Scientist: What surface of the target does this minibinder cover?

Colleague: The N-terminal segment, the adjoining helix, and nearby strands and loops of a ubiquinone biosynthesis O-methyltransferase from Bacillota. All structures and outcomes here are computed predictions, not laboratory measurements.

Scientist: The target sequence is: MNEIFRQIPLYKFIMFCNETTMDKVVLDCGAGGNCPPLSLFSEHGYKTHGIEFDINQLKEANMYADEKNQDLNIEDGDMRNLKFEDETFSFVYSYNSVFHMRKEDVLKSINEMKRVLKPRGLLFVNFLTTKDSRYGTGIAIGENQYEQMERNTLVIHSYFEECEPDTYFEDMEILHKEIRLLERIDEGEKIRQGFVDYIVKKI

The starting binder, our first parent, is: SDDDDLFFLLLQVSIDIETGELVISEAMLVSDSPNLQEESIPIPKDYEFDPDTGILTVEGFTFKVIDDDDGFEFDLELLSRDDDN

Predicted starting complex, target first:
Amino acid sequence: MNEIFRQIPLYKFIMFCNETTMDKVVLDCGAGGNCPPLSLFSEHGYKTHGIEFDINQLKEANMYADEKNQDLNIEDGDMRNLKFEDETFSFVYSYNSVFHMRKEDVLKSINEMKRVLKPRGLLFVNFLTTKDSRYGTGIAIGENQYEQMERNTLVIHSYFEECEPDTYFEDMEILHKEIRLLERIDEGEKIRQGFVDYIVKKI
Amino acid sequence: SDDDDLFFLLLQVSIDIETGELVISEAMLVSDSPNLQEESIPIPKDYEFDPDTGILTVEGFTFKVIDDDDGFEFDLELLSRDDDN
């Protein structure tokens, strides 16, 4: 079986998780797609759970899990109202997912992730920043919030100042915060991606 | 098994499907032994990418590029690596 190498921030998160003594139980909020990151966690001995709102991405993720003979436990759901009890998971992450919602919904989702996270558990969340070259394009739908084309589909992108999400985590211990300015290609043009990544610990 | 010297080359890549141009935006070397360790490294300059097959060869590694459907992010399937690496 060939190894699949995921995006660098996910390896940083699993490295932090591996250093704890917590039970290896992890939730992915936004777990859909044709190569779900939960497969990485499963390969490292984690009991996995996932929530995906988009039915097509959910089907893709389950097809991948079946092909790999993995039980990833990815189900339909809404991260703004998680179906899990308080303090269920040692680790929760949402990678490149929350900023596809309006900011009021981002807040609801983060609060749900915190609720289902155990004390001393770790949370990864990342945000699209105003340093991204796509910032300000498309149709404005609120402050720093736009409808933009992505792979021929209109999607919501919420953009954050690099310090703005700090307020989401005032009740948490920030273990790692990283501002990433990455180059990418879109239709023959080099554009800059701007992200800020957080790894935080619940008190 | 005893994998004290095992390490991985992690790459952040972007590919323009119309032109076949590939950009490597970040590179990291990860050693899994004895403690998980990571080190950012200079972005490799000598690489080959075939947009028709999706094969990327870099630093003695051969990868298949996997389109993850999450915008322009891509995962990499390791196909082979050189022994003297």

The first trial is p.Asp16Ser. Binder Asp16 rests against target Ile185 and Glu187 and hydrogen-bonds to the backbone of Glu187 and Gly188. What is the expected outcome?

Colleague: Probably diminished binding, so the parent stays. The variant cannot be placed reliably. Serine may be too short to make those hydrogen bonds.

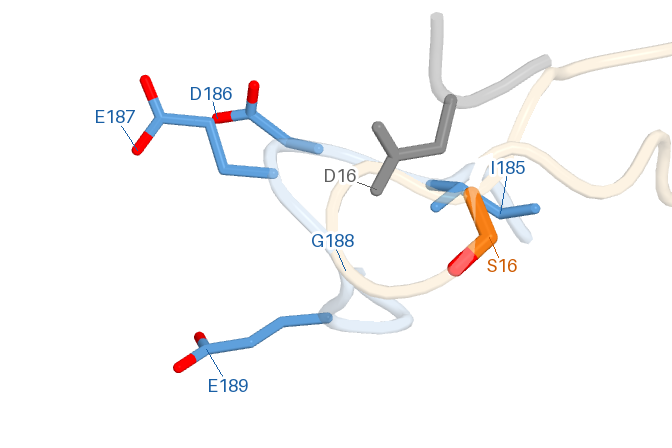
p.Asp16Ser overlaid on the parent's pose near target residues Ile185 to Glu189, with the old side chain gray, the new one orange and the target blue. Here and below, any dashes link polar atoms that lie close in one sampled model; the description keeps to bonds found in a majority of the models.

Scientist: Take p.Glu26Ile, p.Met28Val and p.Glu77Ser together. Glu26 touches target Ile8 near the like-charged Glu178, Met28 touches Ile8 and Lys12, and Glu77 meets Asn2 and Ile4. Do they strengthen the predicted hold?

Colleague: No, predicted binding gets much weaker, with no dependable pose. Shorter side chains may lose their reach, but no single replacement can be blamed.

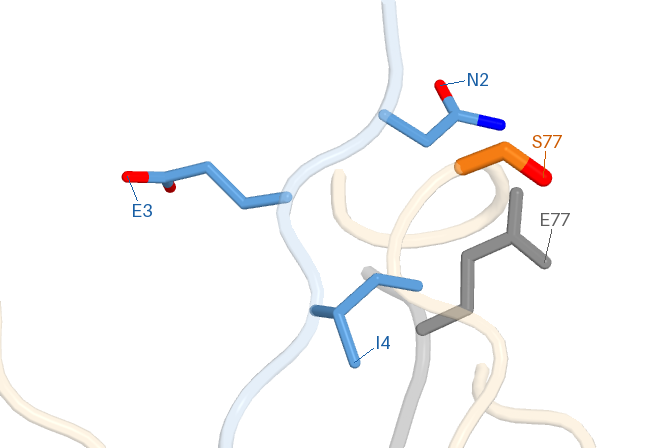
p.Glu77Ser overlaid on the parent's pose beside target Asn2, Glu3 and Ile4.

Scientist: Glu38 lies against target Met15. So if I introduce p.Glu38Met, does modelled binding go down?

Colleague: No, it goes up, and this becomes the parent. Met38 contacts target Tyr11 and Lys12 as well as Met15. A flexible, nonpolar chain probably suits this helix face better than a carboxylate.

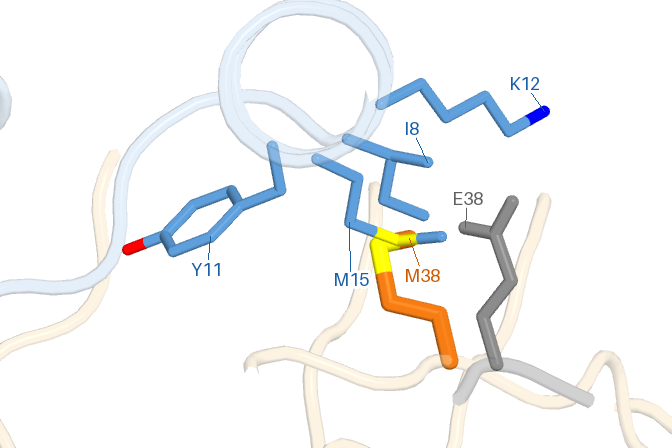
p.Glu38Met with target Ile8, Tyr11, Lys12 and Met15.

Scientist: In this parent, Glu26 forms a salt bridge with target Lys12, still touching Ile8 near Glu178. Which way would p.Glu26Leu move predicted binding?

Colleague: Sharply downward, and no convincing pose emerges. Losing the salt bridge may cost more than relieving the repulsion gains.

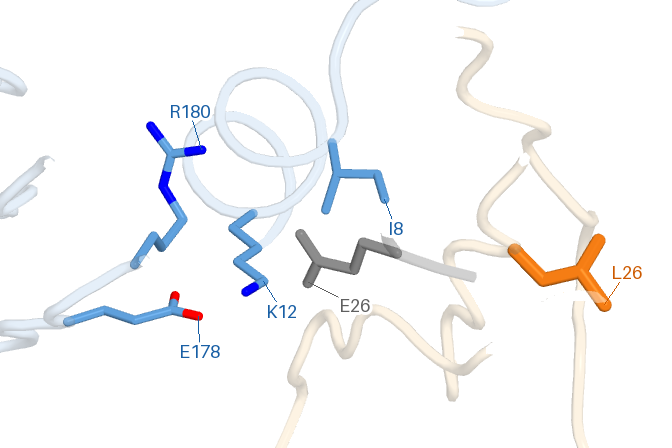
p.Glu26Leu overlaid on the parent's pose among target Ile8, Lys12, Glu178 and Arg180.

Scientist: And what is expected of p.Glu26Phe, replacing that same glutamate?

Colleague: Probably greatly diminished binding, again without a reliable placement. Isoleucine, leucine and phenylalanine have all featured in steep predicted losses, suggesting that this charged neighborhood favors a polar residue.

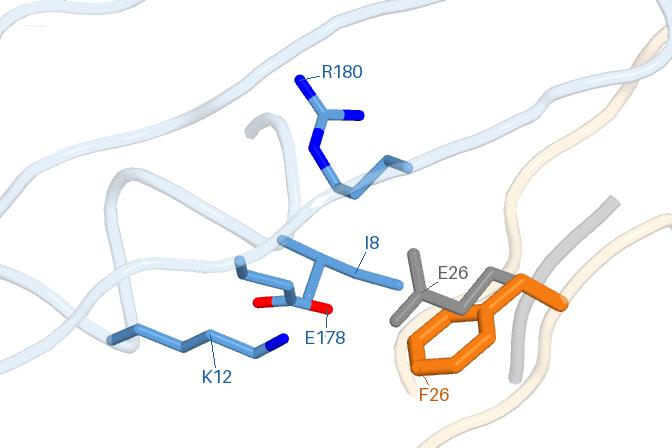
p.Glu26Phe overlaid on the parent's pose among target Ile8, Lys12, Glu178 and Arg180.

Scientist: Leu10 nestles against target Phe5, Ile8 and Tyr11, while Leu22 has no consistent target contact. Do p.Leu10Ala and p.Leu22Glu together strengthen modelled binding?

Colleague: No, it gets far weaker, and the pose is uncertain. Alanine could leave a hydrophobic gap, and glutamate could disturb the binder's fold; the trial cannot separate them.

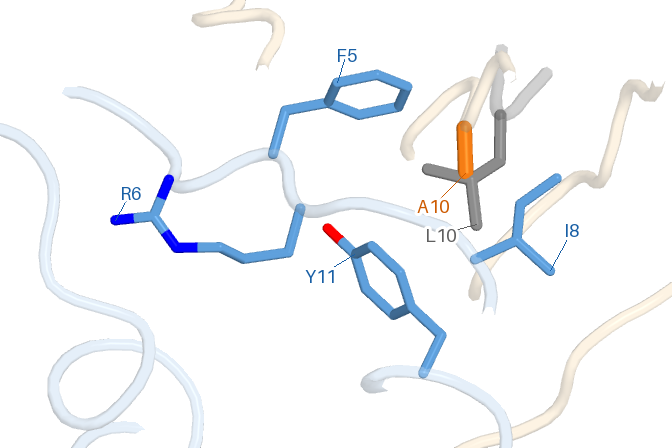
p.Leu10Ala with target Phe5, Arg6, Ile8 and Tyr11.

Scientist: So if I introduce only p.Leu22Arg at that noncontacting position, does predicted binding drop?

Colleague: Yes, steeply, with no trustworthy pose. Target contacts don't explain it. Both charges tried here accompany large losses, so Leu22 may support the binder's own hydrophobic packing.

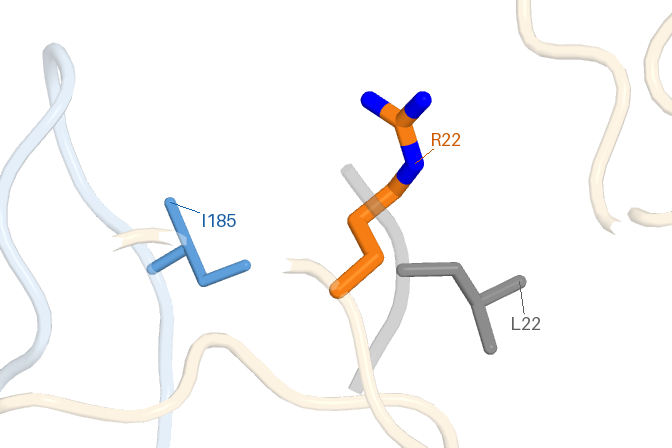
p.Leu22Arg overlaid on the parent's pose near target Ile185.

Scientist: Phe74, on a binder strand, makes a backbone hydrogen bond to target Gln7. In what direction, if any, would p.Phe74Tyr move computed binding?

Colleague: Upward, giving a new parent. The backbone bond remains, while binder Asp69 loses contacts with target Asn34. The added hydroxyl might suit the polar surroundings, but no new contact explains the gain.

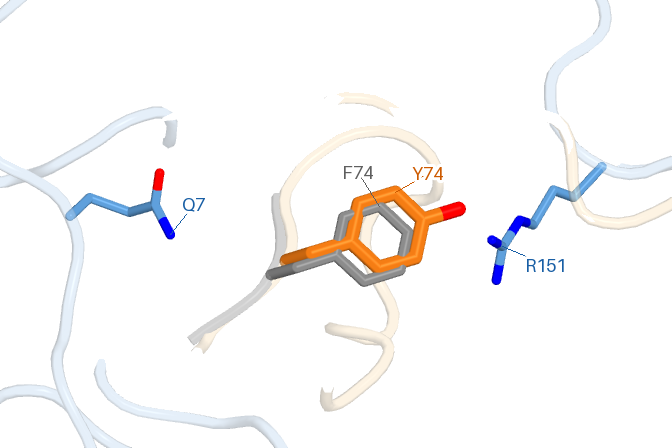
p.Phe74Tyr with target Gln7 and Arg151.

Scientist: Next are p.Met28Phe, p.Val30Phe and p.Glu73Asp. Met28 touches target Ile8, Val30 has no regular partner, and Glu73 touches Gln7 and hydrogen-bonds to Tyr95 and Asn96. What is the expected outcome?

Colleague: Probably improved binding, and all three carry forward. Phe28 reaches target Ile8 and Lys12, Phe30 meets Phe5 and Tyr11, and Asp73 keeps the glutamate's contacts. The rings plausibly cover more nonpolar surface, though no replacement is tested alone.

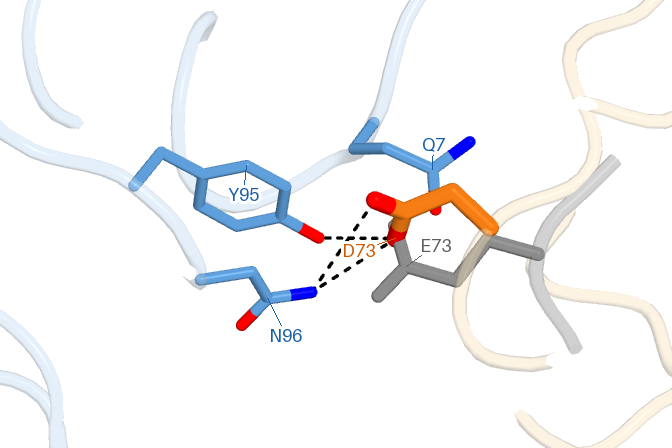
p.Glu73Asp with target Gln7, Tyr95 and Asn96.

Scientist: Consider p.Leu9Glu, p.Leu76Val and p.Glu77Gln. Leu9 grazes target Phe5, Leu76 pairs with its backbone, and Glu77 touches Asn2 and Ile4, hydrogen-bonding to Asn2. Do these strengthen the predicted hold?

Colleague: No, it is predicted to weaken greatly. Val76 keeps the backbone pairing and adds contact with Phe5, but Glu9 has no stable partner and Gln77 lacks the hydrogen bond. Binder Asp16 also loses its bond to target Gly188. Those losses, or a charge unsettling the strand at position 9, could be responsible.

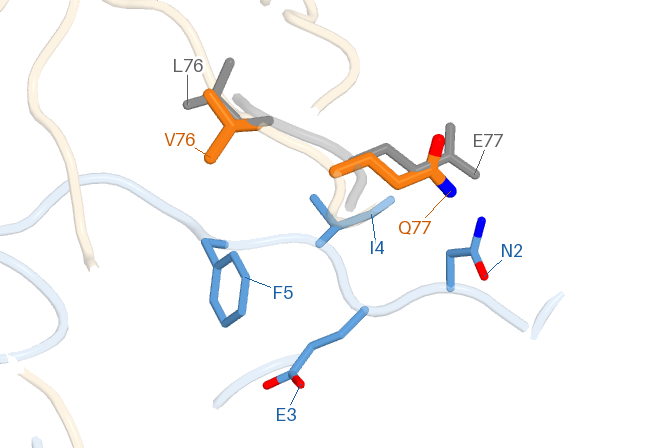
p.Glu77Gln and p.Leu76Val with target Asn2, Glu3, Ile4 and Phe5.

Scientist: Loop residue Ile17 just brushes target Arg151, as Gln37 does target Met15. So if I introduce p.Ile17Glu and p.Gln37Arg, does modelled binding go down?

Colleague: No, it rises, making this the parent. Glu17 forms a salt bridge with Arg151, as does binder Asp69, while Arg37 stays marginal. Charge pairing is the likely explanation, although the replacements come together.

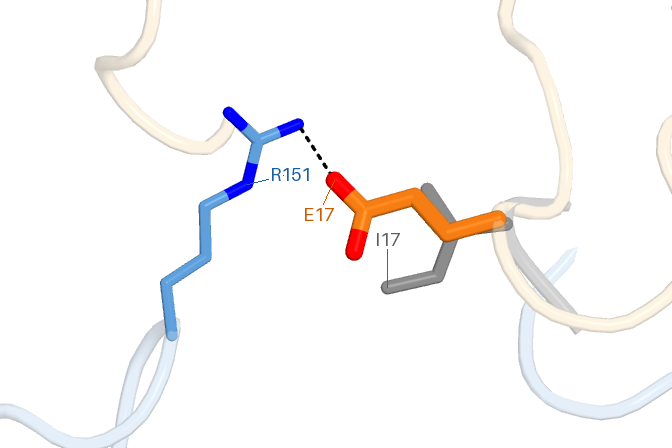
p.Ile17Glu with target Arg151.

Scientist: Leu10 now sits against target Phe5 and Tyr11. Where would p.Leu10Phe move predicted binding?

Colleague: Far downward. Phe10 touches more, adding target Arg6, Gln7 and Ile8, but binder Phe28 loses target Lys12 and binder Val23 loses target Arg184. The ring may crowd the interface. With the earlier alanine variant, this hints that leucine's size fits.

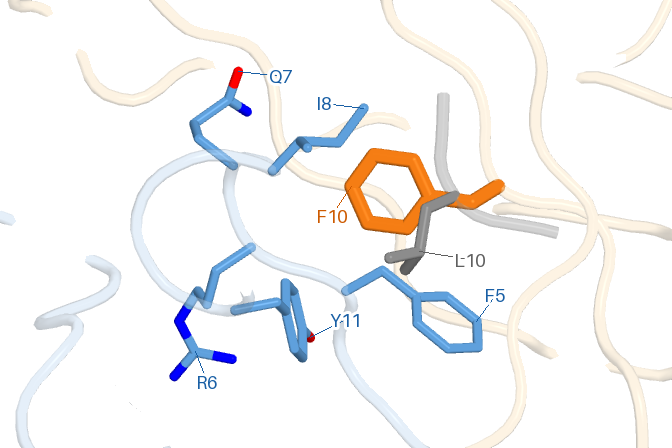
p.Leu10Phe with target Phe5, Arg6, Gln7, Ile8 and Tyr11.

Scientist: Arg37 only skims target Met15. What is expected of p.Arg37Val?

Colleague: Probably unchanged binding, so the parent keeps arginine. Valine is equally peripheral. This suggests that Glu17 supplied most of the earlier predicted gain.

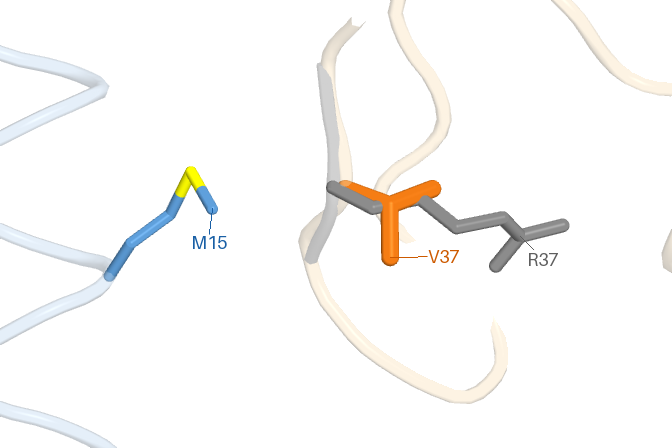
p.Arg37Val with target Met15.

Scientist: Now p.Phe28Met, p.Phe30Val and p.Asp67Glu. The rings cover target Ile8, Lys12, Phe5 and Tyr11; Asp67 has a backbone bond to Asn34 and a salt bridge with Arg151. Do these strengthen computed binding?

Colleague: No, it gets weaker. Met28 retains only Ile8, and Val30 scarcely reaches Tyr11. Glu67 keeps both interactions, but binder Asp69 loses its bridge to Arg151. This fits the rings being useful, though Glu67 may share the blame.

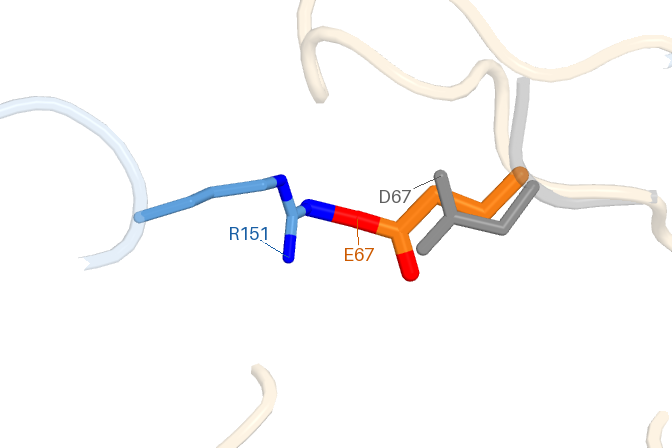
p.Asp67Glu with target Arg151.

Scientist: Thr19 lightly contacts target Gly188. Asp75 touches Cys35, forms a salt bridge with Arg6 and hydrogen-bonds to Gln7. So if I introduce p.Thr19Leu and p.Asp75Tyr, does predicted binding go down?

Colleague: Yes, it drops. Leu19 settles against Gly188, and Tyr75 touches all three of the aspartate's partners, but the salt bridge and hydrogen bond disappear. Some contacts along target Arg184 to Glu187 go too. Packing probably fails to replace the polar interactions, though either replacement could contribute.

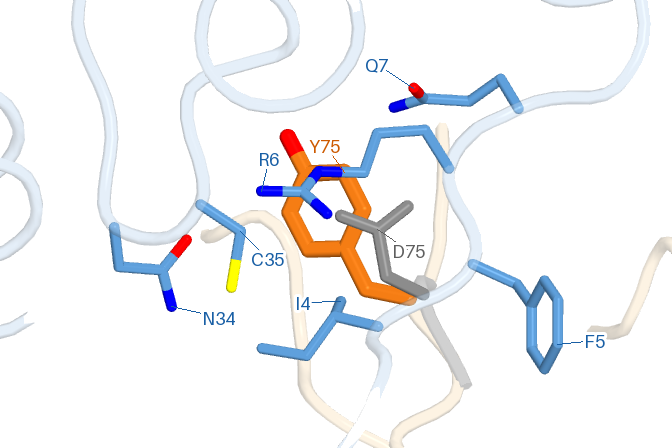
p.Asp75Tyr with target Arg6, Gln7, Asn34 and Cys35.

Scientist: Which design comes out best overall?

Colleague: The parent carrying p.Ile17Glu, p.Met28Phe, p.Val30Phe, p.Gln37Arg, p.Glu38Met, p.Glu73Asp and p.Phe74Tyr. It is predicted to bind far better than the start, with a confidently modelled interface in which Tyr74 also hydrogen-bonds to target Arg151.

Its sequence is: SDDDDLFFLLLQVSIDEETGELVISEAFLFSDSPNLRMESIPIPKDYEFDPDTGILTVEGFTFKVIDDDDGFDYDLELLSRDDDN

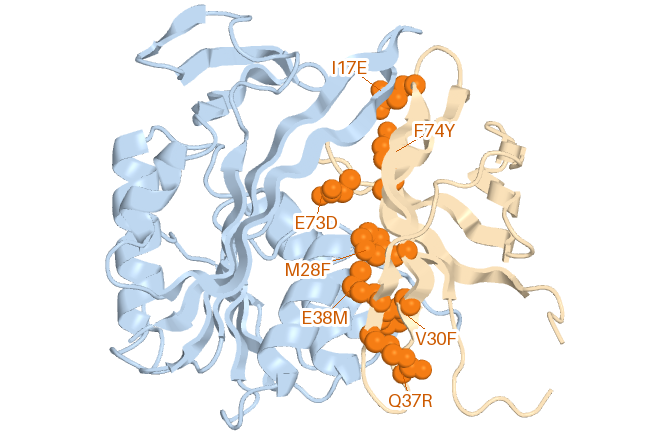
The final complex, with the target pale blue, the binder pale orange and the side chains that differ from the start as orange spheres.

Scientist: So what does this target want from a binder?

Colleague: The predictions favor nonpolar cover over target Phe5, Ile8, Tyr11 and Met15: leucine at binder position 10, methionine at 38, and probably aromatics at 28 and 30. They favor acids at 17, 67 and 69 around target Arg151, and at 75 against Arg6.

The modelled interface also rests on binder Tyr74, Leu76 and Leu78 making backbone bonds to the target's N-terminal segment, Asp16 holding the loop at Glu187 and Gly188, and Asp73 bonding to Tyr95 and Asn96. Position 37 appears tolerant.

The predictions argue against shortening Asp16, enlarging Leu10, putting a charge at 22, or making Glu26 hydrophobic, even though its bridge to target Lys12 is absent from the final model.